Computed effects of substitutions in a nanobody against a bacterial peptidyl-prolyl isomerase

The target is a peptidyl-prolyl cis-trans isomerase from Hyphomicrobiales, an enzyme of the class that interconverts the cis and trans forms of the peptide bond preceding proline; the sequence used may be a single domain of it.

Target sequence: MTEVKNGDVVRMHYTAKLADGSVIDSSEGRQPLEFKVGAGKVIAGLDRQIAGMAIGETNTVTIPADEAYGPRDDTKVQIIPRSAVPEDVEVGTRLQHTASDGRQTAVTVTRVENEQVTVDTNHPLAGQDLVVDVTVVEILRP

The binder is a nanobody of 114 residues, numbered sequentially along the chain rather than by an antibody scheme.

Starting binder sequence: QVQLQESGGGLVQAGGSLRLSCAASGSDLFYFGMGWYRQAPGKQREFVAISGLLGPEYAGSVKGRFTISRDNAKNTVYLQMNSLEPEDTAVYYCNVRTRNKEYWGQGTQVTVSA

Modelled complex:
Amino acid sequence: MTEVKNGDVVRMHYTAKLADGSVIDSSEGRQPLEFKVGAGKVIAGLDRQIAGMAIGETNTVTIPADEAYGPRDDTKVQIIPRSAVPEDVEVGTRLQHTASDGRQTAVTVTRVENEQVTVDTNHPLAGQDLVVDVTVVEILRP
Amino acid sequence: QVQLQESGGGLVQAGGSLRLSCAASGSDLFYFGMGWYRQAPGKQREFVAISGLLGPEYAGSVKGRFTISRDNAKNTVYLQMNSLEPEDTAVYYCNVRTRNKEYWGQGTQVTVSA
């Protein structure tokens, strides 16, 4: 009986979903995802939950936001002047923004008003649990 | 809606290195995979690497030589290509997947001379 152990190189197919069942990524049509278990090469919630799975086994794992892309941080939502963004900006637009400390970062426009826009620098998946169906295809021992 | 800006291609001697980059901008940027495909003359487009939702993935032919990295704050993916071989010669296409659809760059030529 061969099962995934910490330190193994594993190849697996996956379908990642949000909590509402919406599929957001899948390895279907691509080669399986390959990584060394426990080495921090994939998101922590996946890395932690696959030990003990056998070749051909399918499992559904829930990856809490803390072990995926992290919680939302409300301090990363800012209101800036409409003049600081392109004229044709709309909700959902991602822009490069220069913060007050001079650092550039990508922001998502979440609200457009006459004189101001609201921008959000959280990762788009911040605060989201992921539900991932995984199938182990191969276990490669070093 | 999503615009992709590729850079870093060029001519290099075998054994050399190049670094490709692809910056994404525009609306509808709820995306989960950024990466690279390539197409050599007379061949089908083939997968190279992707910085996927769960982690990086590589084609077998580039594993150990190419490294993908992603700067989410800049919406930019990088492909570090080391130990280049003439068979790596191809047009390299940036690929971005969003919730609703898949976007492709115009391609950047990489030529590896013997």
């Amino acid at each position: 009986m061969t099962e995934v152990k910490n330190g193994d190189v594993v190849r697996m197919h996956y379908t990642a979903k949000l909590a509402d069942g919406s599929v957001i990524d899948s390895s279907e049509g691509r080669q399986p995802l390959e990584f060394k278990v426990g080495a921090g090469k994939v998101i922590a919630g996946l890395d932690r939950q696959i030990a003990g799975m056998a070749i051909g086994e399918t499992n559904t794992v829930t990856i809490p936001a803390d072990e995926a892309y992290g919680p939302r941080d409300d301090t990363k939502v800012q209101i800036i002047p409409r003049s600081a963004v392109p004229e044709d900006v709309e909700v959902g637009t991602r822009l490069q923004h220069t913060a007050s400390d001079g650092r550039q970062t990508a922001v998502t426009v979440t609200r457009v008003e006459n004189e101001q826009v609201t921008v959000d620098t959280n990762h788009p998946l911040a605060g989201q649990d992921l539900v991932v169906d995984v199938t182990v295809v191969e276990i490669l021992r070093p | 809606q999503v615009q992709l800006q590729e850079s870093g291609g060029g001519l290099v001697q075998a054994g050399g290195s190049l670094r490709l980059s692809c910056a994404a901008s525009g609306s509808d940027l709820f995306y989960f995979g950024m990466g690279w495909y390539r197409q050599a003359p007379g061949k089908q487009r083939e997968f190279v690497a992707i910085s996927g939702l769960l982690g990086p993935e590589y084609a077998g032919s580039v594993k150990g030589r190419f490294t993908i990295s992603r700067d989410n704050a800049k919406n930019t993916v990088y492909l570090q290509m080391n130990s280049l071989e003439p068979e790596d010669t191809a047009v390299y296409y940036c690929n971005v997947r969003t919730r609703n659809k898949e976007y492709w760059g115009q391609g950047t030529q990489v030529t590896v001379s013997a």

Both the structures and the outcomes described here are computed, from predicted complexes scored at their interface, and none is measured.

The site on the target combines a greasy surface with scattered charge. Target residues Y14, I24, L33, I43, L46, L125, L130 and V132 supply the nonpolar part, while D20, D25, R30, E34 and R94 supply the charges. In the starting model, binder CDR2 lies across the nonpolar part: L54 packs against Y14, L33, I43, L46 and V132 and shares a backbone-backbone hydrogen bond with I43, and E57 forms a salt bridge with target R30. In CDR1, F30 and F32 lean on P124, L125 and I24. Framework residue K63 pairs with target E34, and CDR3 contributes little beyond R97, which lies near the like-charged R30.

The first variant carries L53->V in CDR2. In comparison to the baseline, here the starting binder, it shows a gain in predicted affinity for the target. L53 packs on target I24, D25, Y69 and L130, and its backbone hydrogen-bonds to Y69. V53 keeps I24, D25 and the Y69 bond, exchanges Y69 and L130 packing for L125, and adds a backbone hydrogen bond to D25. The smaller side chain possibly lets the loop sit closer to D25. This variant becomes the baseline.

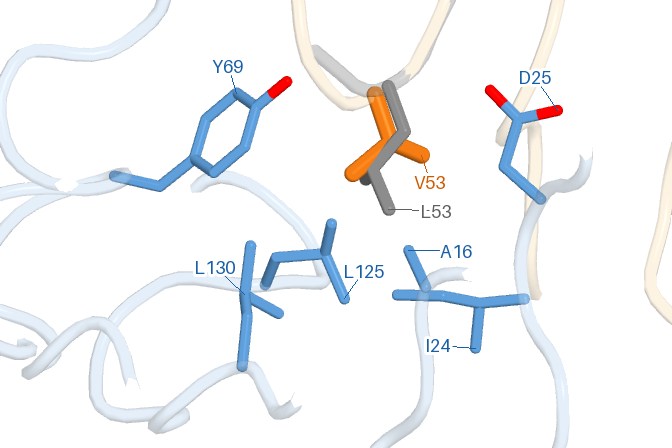
Close-up of L53->V, with the old side chain in gray, the new one in orange and target residues including I24, D25, Y69 and L125 in blue. In every panel, a dashed line is a polar contact in that particular model; the discussion ignores those that don't recur across predictions.

R97->L changes a CDR3 residue. Relative to the baseline, it makes the binder a poorer predicted binder of the target. In the current baseline R97 forms a salt bridge with target D25, though it also lies near the like-charged R30. L97 only grazes D25. A leucine has no charge to offer an aspartate, which probably accounts for the loss. The baseline stands.

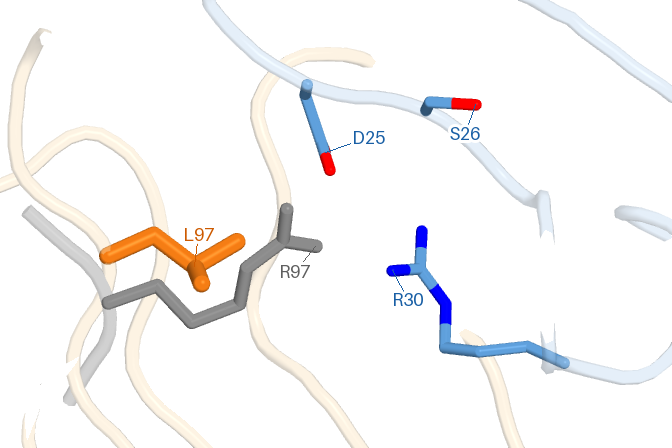
Close-up of R97->L, with target residues D25, S26 and R30.

For the F32->L variant, in CDR1, the predicted binding affinity holds steady. F32 packs on target I24 and L125, whereas L32 makes only slight contact with I24. Elsewhere, binder R99 gains a hydrogen bond to target S22, which may offset some of the lost packing. The baseline is unchanged.

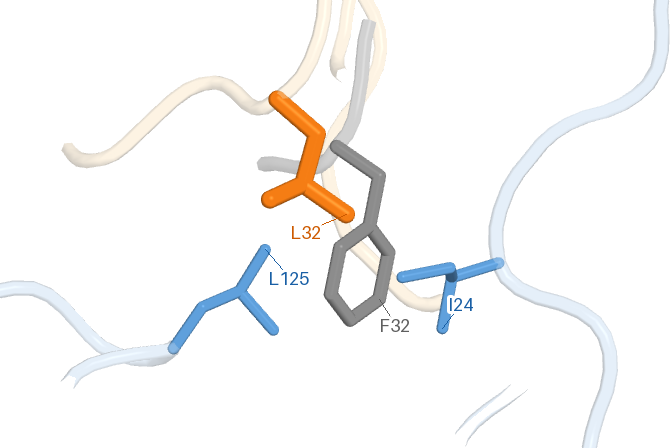
Close-up of F32->L, with target residues I24 and L125.

Next to it in CDR1, Y31->N shows essentially no change in predicted affinity for the target in comparison to the baseline. Y31 has only a marginal contact with target R94, and N31 has no lasting one. With so little contact at stake, a neutral result is unsurprising. The substitution is not carried forward.

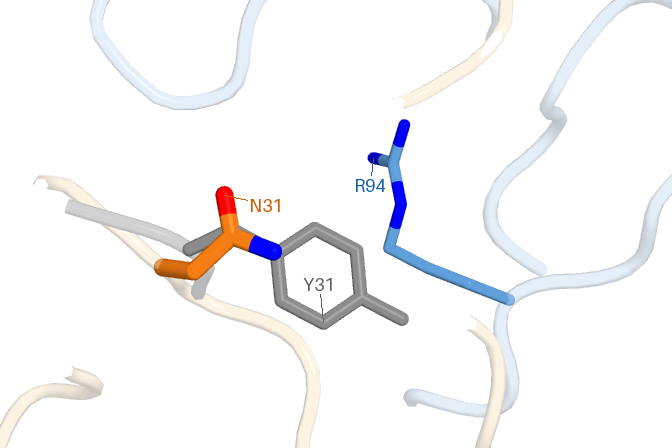
Close-up of Y31->N, with target residue R94.

Y31->H tests a different ring at the same position. Relative to the baseline, it makes the binder an equivalent predicted binder of the target. H31 packs on I24, P124 and L125, and the backbone of A24 gains a hydrogen bond to target Q96. In exchange, F32 loses its packing on L125 and V53 its packing on I24. The new contacts thus seem to replace existing ones rather than add to them. The baseline stays as it is.

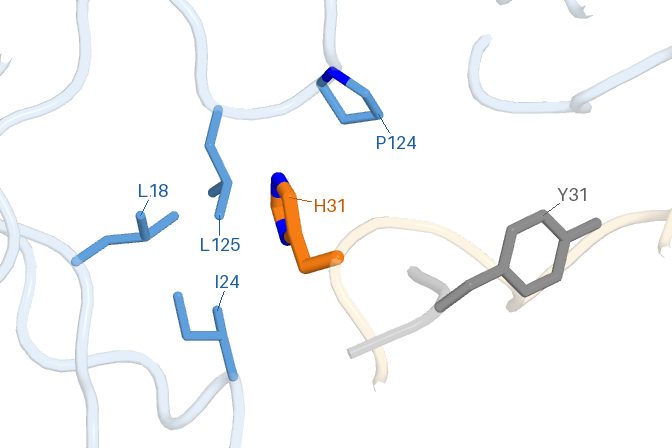
Close-up of Y31->H, with the old binder laid onto the new pose and target residues L18, I24, P124 and L125.

For the G26->Y variant, at the start of CDR1, the predicted binding affinity holds steady. G26 shares a backbone-backbone hydrogen bond with target R94; Y26 lacks that bond but packs its ring on Q96. One contact plausibly compensates for the other. The baseline is retained.

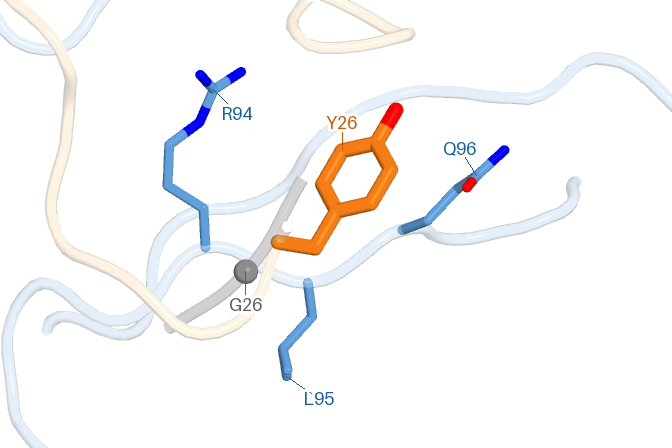
Close-up of G26->Y, with target residues R94, L95 and Q96.

The variant F30->Y/K101->G pairs a CDR1 substitution with one in CDR3. In comparison to the baseline, it shows essentially no change in predicted affinity for the target. F30 packs on target P124, and Y30 has no steady contact; position 101 touches nothing consistently before or after. The added hydroxyl may make the ring less suited to a nonpolar proline, but the pairing leaves the effect of each substitution unresolved. Neither is kept.

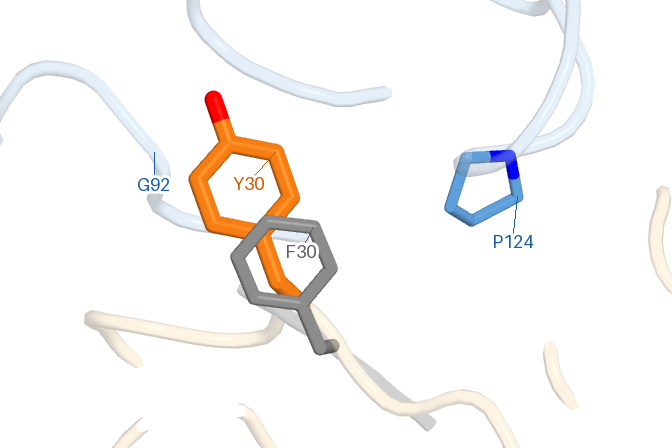
Close-up of F30->Y from the F30->Y/K101->G variant, with target residues G92 and P124.

V53->M/Y58->N alters two CDR2 positions. Relative to the baseline, it makes the binder a poorer predicted binder of the target. M53 retains the V53 packing on I24, D25 and L125, adds Y69, and keeps both backbone hydrogen bonds, to D25 and Y69. Y58 makes a faint contact with target Q31 that N58 lacks. R99 gains a salt bridge with D20, yet L54 no longer packs on V132. The disturbance around L54 may contribute, but the contacts do not fully explain the decline, nor which substitution causes it. The baseline stands.

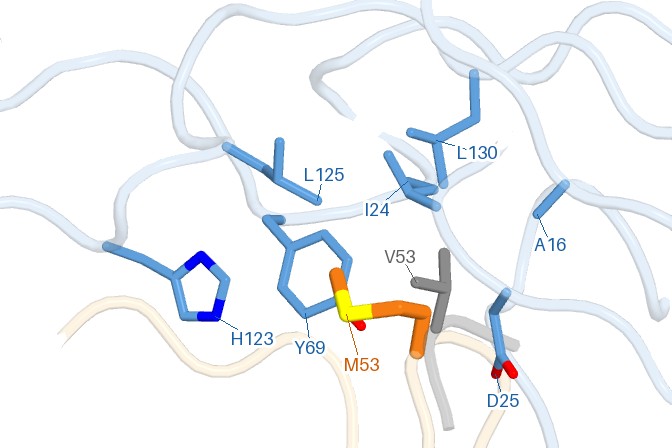
Close-up of V53->M from the V53->M/Y58->N variant, with target residues including I24, D25, Y69 and L125.

For the S27->G variant, in CDR1, the predicted binding affinity holds steady. S27 packs on target T93, and G27, with no side chain, makes no steady contact; the backbone of V53 also loses its hydrogen bond to D25. The contacts alone would suggest some loss, and they do not explain why none is predicted. The baseline is unchanged.

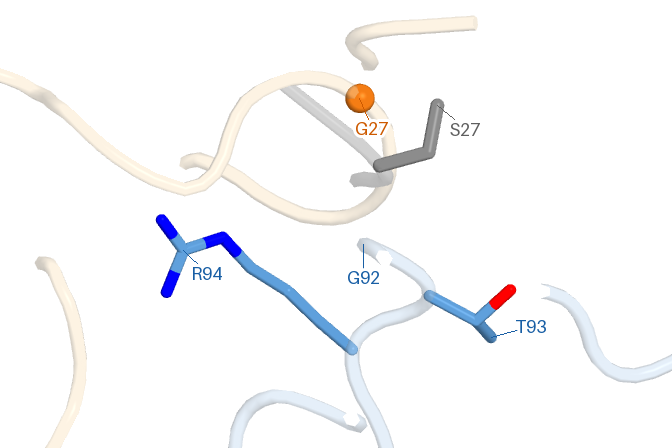
Close-up of S27->G, with target residues G92, T93 and R94.

D28->N/G33->T brings together two CDR1 substitutions. In comparison to the baseline, it shows a gain in predicted affinity for the target. D28 barely meets target G92, while N28 forms a backbone-backbone hydrogen bond with R94. G33 makes no steady contact, while T33 packs on D25. The salt bridge between binder R97 and D25 disappears, as does the proximity of R97 to R30. The added contacts in CDR1 plausibly outweigh that loss, but the two substitutions are not separated, so neither can claim the gain. Both enter the new baseline.

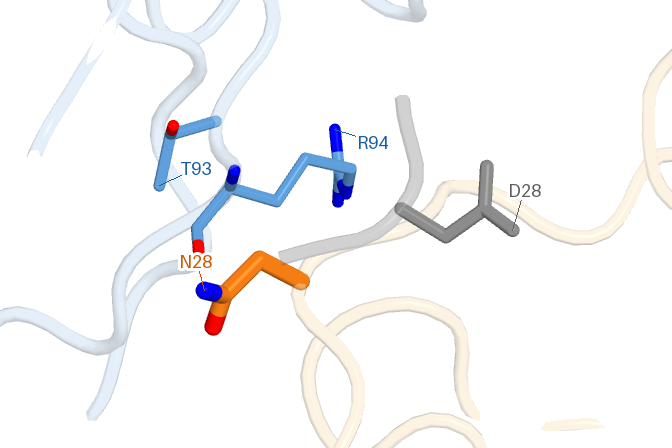
Close-up of D28->N from the D28->N/G33->T variant, with target residues T93 and R94.

G55->A adds a single methyl group in CDR2. Relative to the baseline, it makes the binder a better predicted binder of the target. G55 has no steady contact; A55 packs on target V42. The backbone of G60 loses a hydrogen bond to Q31, but a small nonpolar contact with valine appears to be worth more. This variant becomes the baseline.

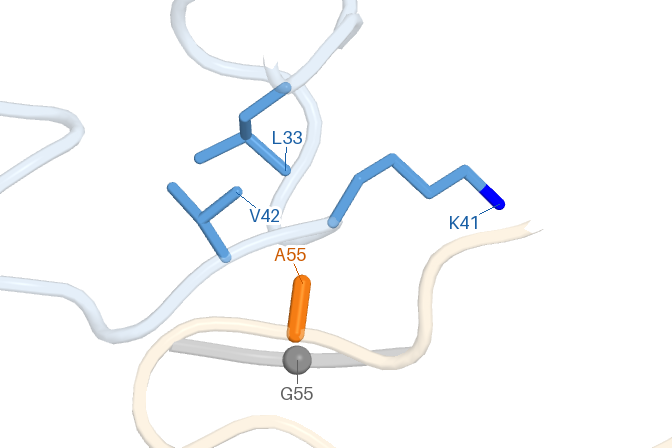
Close-up of G55->A, with target residues L33, K41 and V42.

For the L54->W variant, in CDR2, the predicted binding affinity declines sharply. L54 packs on Y14, L33, I43 and V132 and shares the backbone-backbone hydrogen bond with I43. W54 touches Y14, L33, V42, I43 and L46 and hydrogen-bonds to Y14, yet the I43 backbone bond, the V132 packing and the contact of A55 with V42 are all gone. The bulky indole probably cannot fit here without shifting the loop. The baseline is retained.

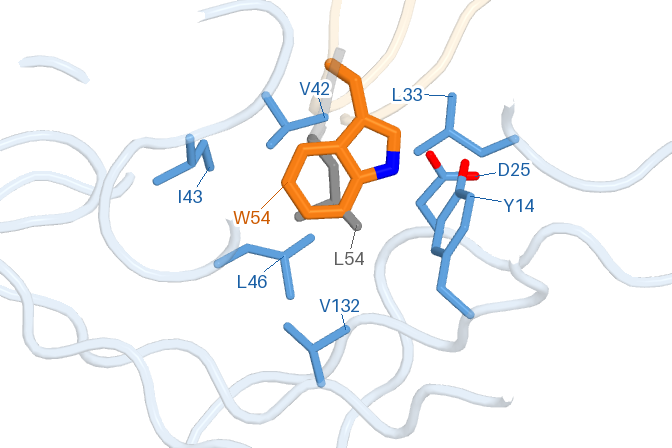
Close-up of L54->W, with target residues including Y14, L33, V42, I43 and V132.

F32->M returns to CDR1. In comparison to the baseline, it shows a loss of predicted affinity for the target. The packing of F32 on I24 and L125 vanishes, and M32 has no steady contact. Y31 now reaches L125, V53 reaches Y69 and L54 reaches L46, but N28 leaves T93, and both V53 and R97 leave I24. The flexible methionine seems a weak substitute for the aromatic ring. The baseline stands.

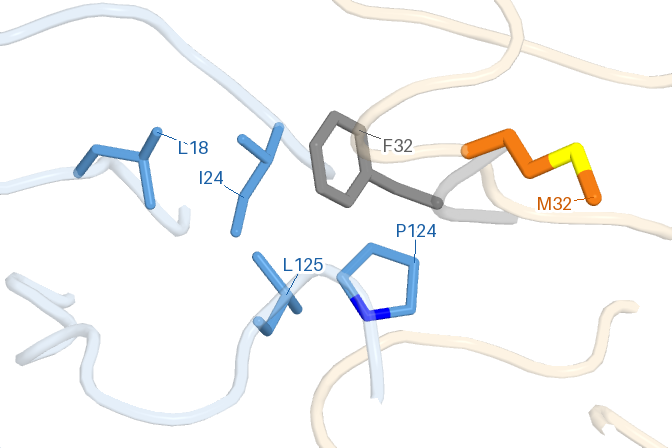
Close-up of F32->M, with target residues L18, I24, P124 and L125.

R97->K keeps the positive charge in CDR3. Relative to the baseline, it makes the binder a poorer predicted binder of the target. R97 now packs on I24; K97 instead lies near the like-charged R30. N100 loses two hydrogen bonds to the backbone of V23, one from its own backbone and one from its side chain. N28 regains its backbone bond with R94 and G60 its bond to Q31, without making up the difference. Charge alone apparently does not replace arginine. The baseline is unchanged.

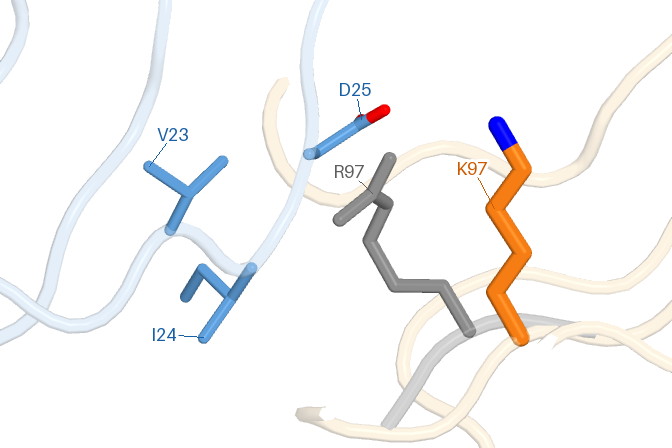
Close-up of R97->K, with target residues V23, I24 and D25.

For the G52->L variant, in CDR2, the predicted binding affinity declines sharply. G52 lies lightly against target D25 and Y69. With L52, the model no longer settles on a placement it can trust, so no contacts can be compared. A large side chain probably has no room where the glycine sits. The substitution is not adopted.

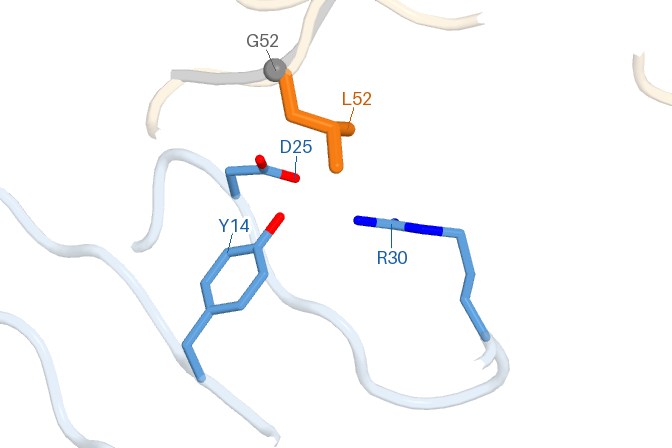
Close-up of G52->L, with target residues Y14, D25 and R30.

L54->H puts a smaller, polar ring at the centre of CDR2. In comparison to the baseline, it shows a large loss of predicted affinity for the target. H54 still packs on Y14, L33 and I43 and adds V42, but the backbone bond with I43, the V132 packing and the A55 contact with V42 are missing. N100 gains a hydrogen bond to S22. A polar ring is likely a poor match for this nonpolar surface. The baseline stands.

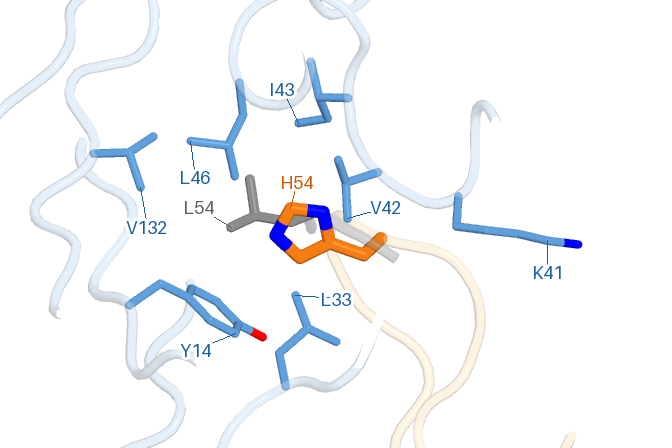
Close-up of L54->H, with target residues including Y14, L33, V42, I43 and V132.

F32->S replaces the CDR1 ring with a small hydroxyl side chain. Relative to the baseline, it makes the binder a poorer predicted binder of the target. S32 has no steady contact where F32 packs on I24 and L125. G26 bonds to R94 through its backbone, L29 packs on R94 and Y31 on P124, but N28 leaves T93, R97 leaves I24 and R99 loses its salt bridge with D20. Serine is probably too small and polar to fill the place of the ring. The baseline is retained.

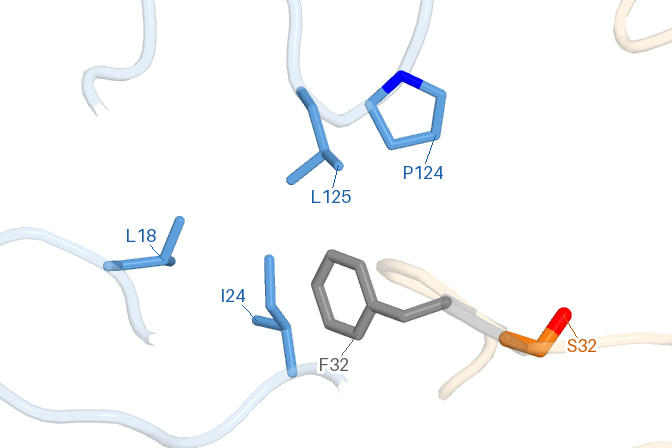
Close-up of F32->S, with target residues L18, I24, P124 and L125.

The best design overall is therefore the G55->A variant, which carries L53->V, D28->N, G33->T and G55->A together. Its predicted affinity is far better than that of the starting binder, and its modelled interface is confident.

Best binder sequence: QVQLQESGGGLVQAGGSLRLSCAASGSNLFYFTMGWYRQAPGKQREFVAISGVLAPEYAGSVKGRFTISRDNAKNTVYLQMNSLEPEDTAVYYCNVRTRNKEYWGQGTQVTVSA

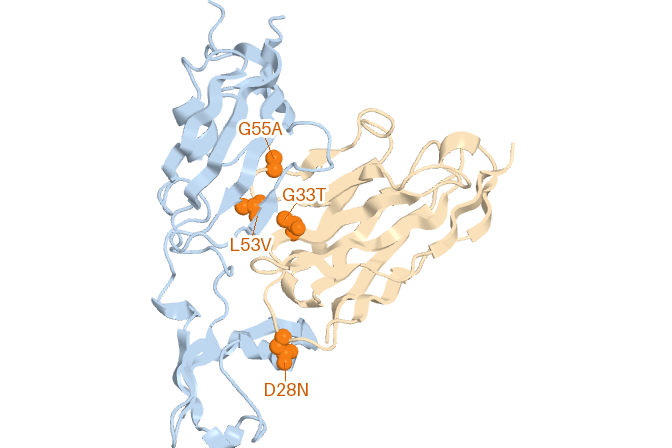
The whole final complex, with the target in pale blue, the binder in pale orange and the side chains that differ from the start as orange spheres.

Taken together, the predictions favor a binder whose CDR2 lies closely on the nonpolar surface of this target. Position 54 carries most weight: leucine suits the patch of Y14, L33, I43 and V132, and both aromatic replacements, tryptophan and histidine, are to be avoided. Position 53 favors valine over leucine; methionine looks unpromising, though it is tested only alongside Y58->N. Position 52 should stay glycine, while position 55 gains from a small alanine against V42.

In CDR1, the predictions favor phenylalanine at position 32, facing I24 and L125. Leucine is tolerated in an earlier baseline, but methionine and serine are not in the later one. Asparagine at 28 and threonine at 33 are favored as a pair, with their separate shares unknown. Positions 26, 27 and 31 tolerate the changes tried.

In CDR3, arginine is favored at position 97, since neither a nonpolar leucine nor a lysine replaces it. Charged partners also belong in the picture: in the final model E57 pairs with target R30, K63 with E34 and R99 with D20. These three are not themselves substituted, so keeping them is a sensible precaution rather than a tested rule.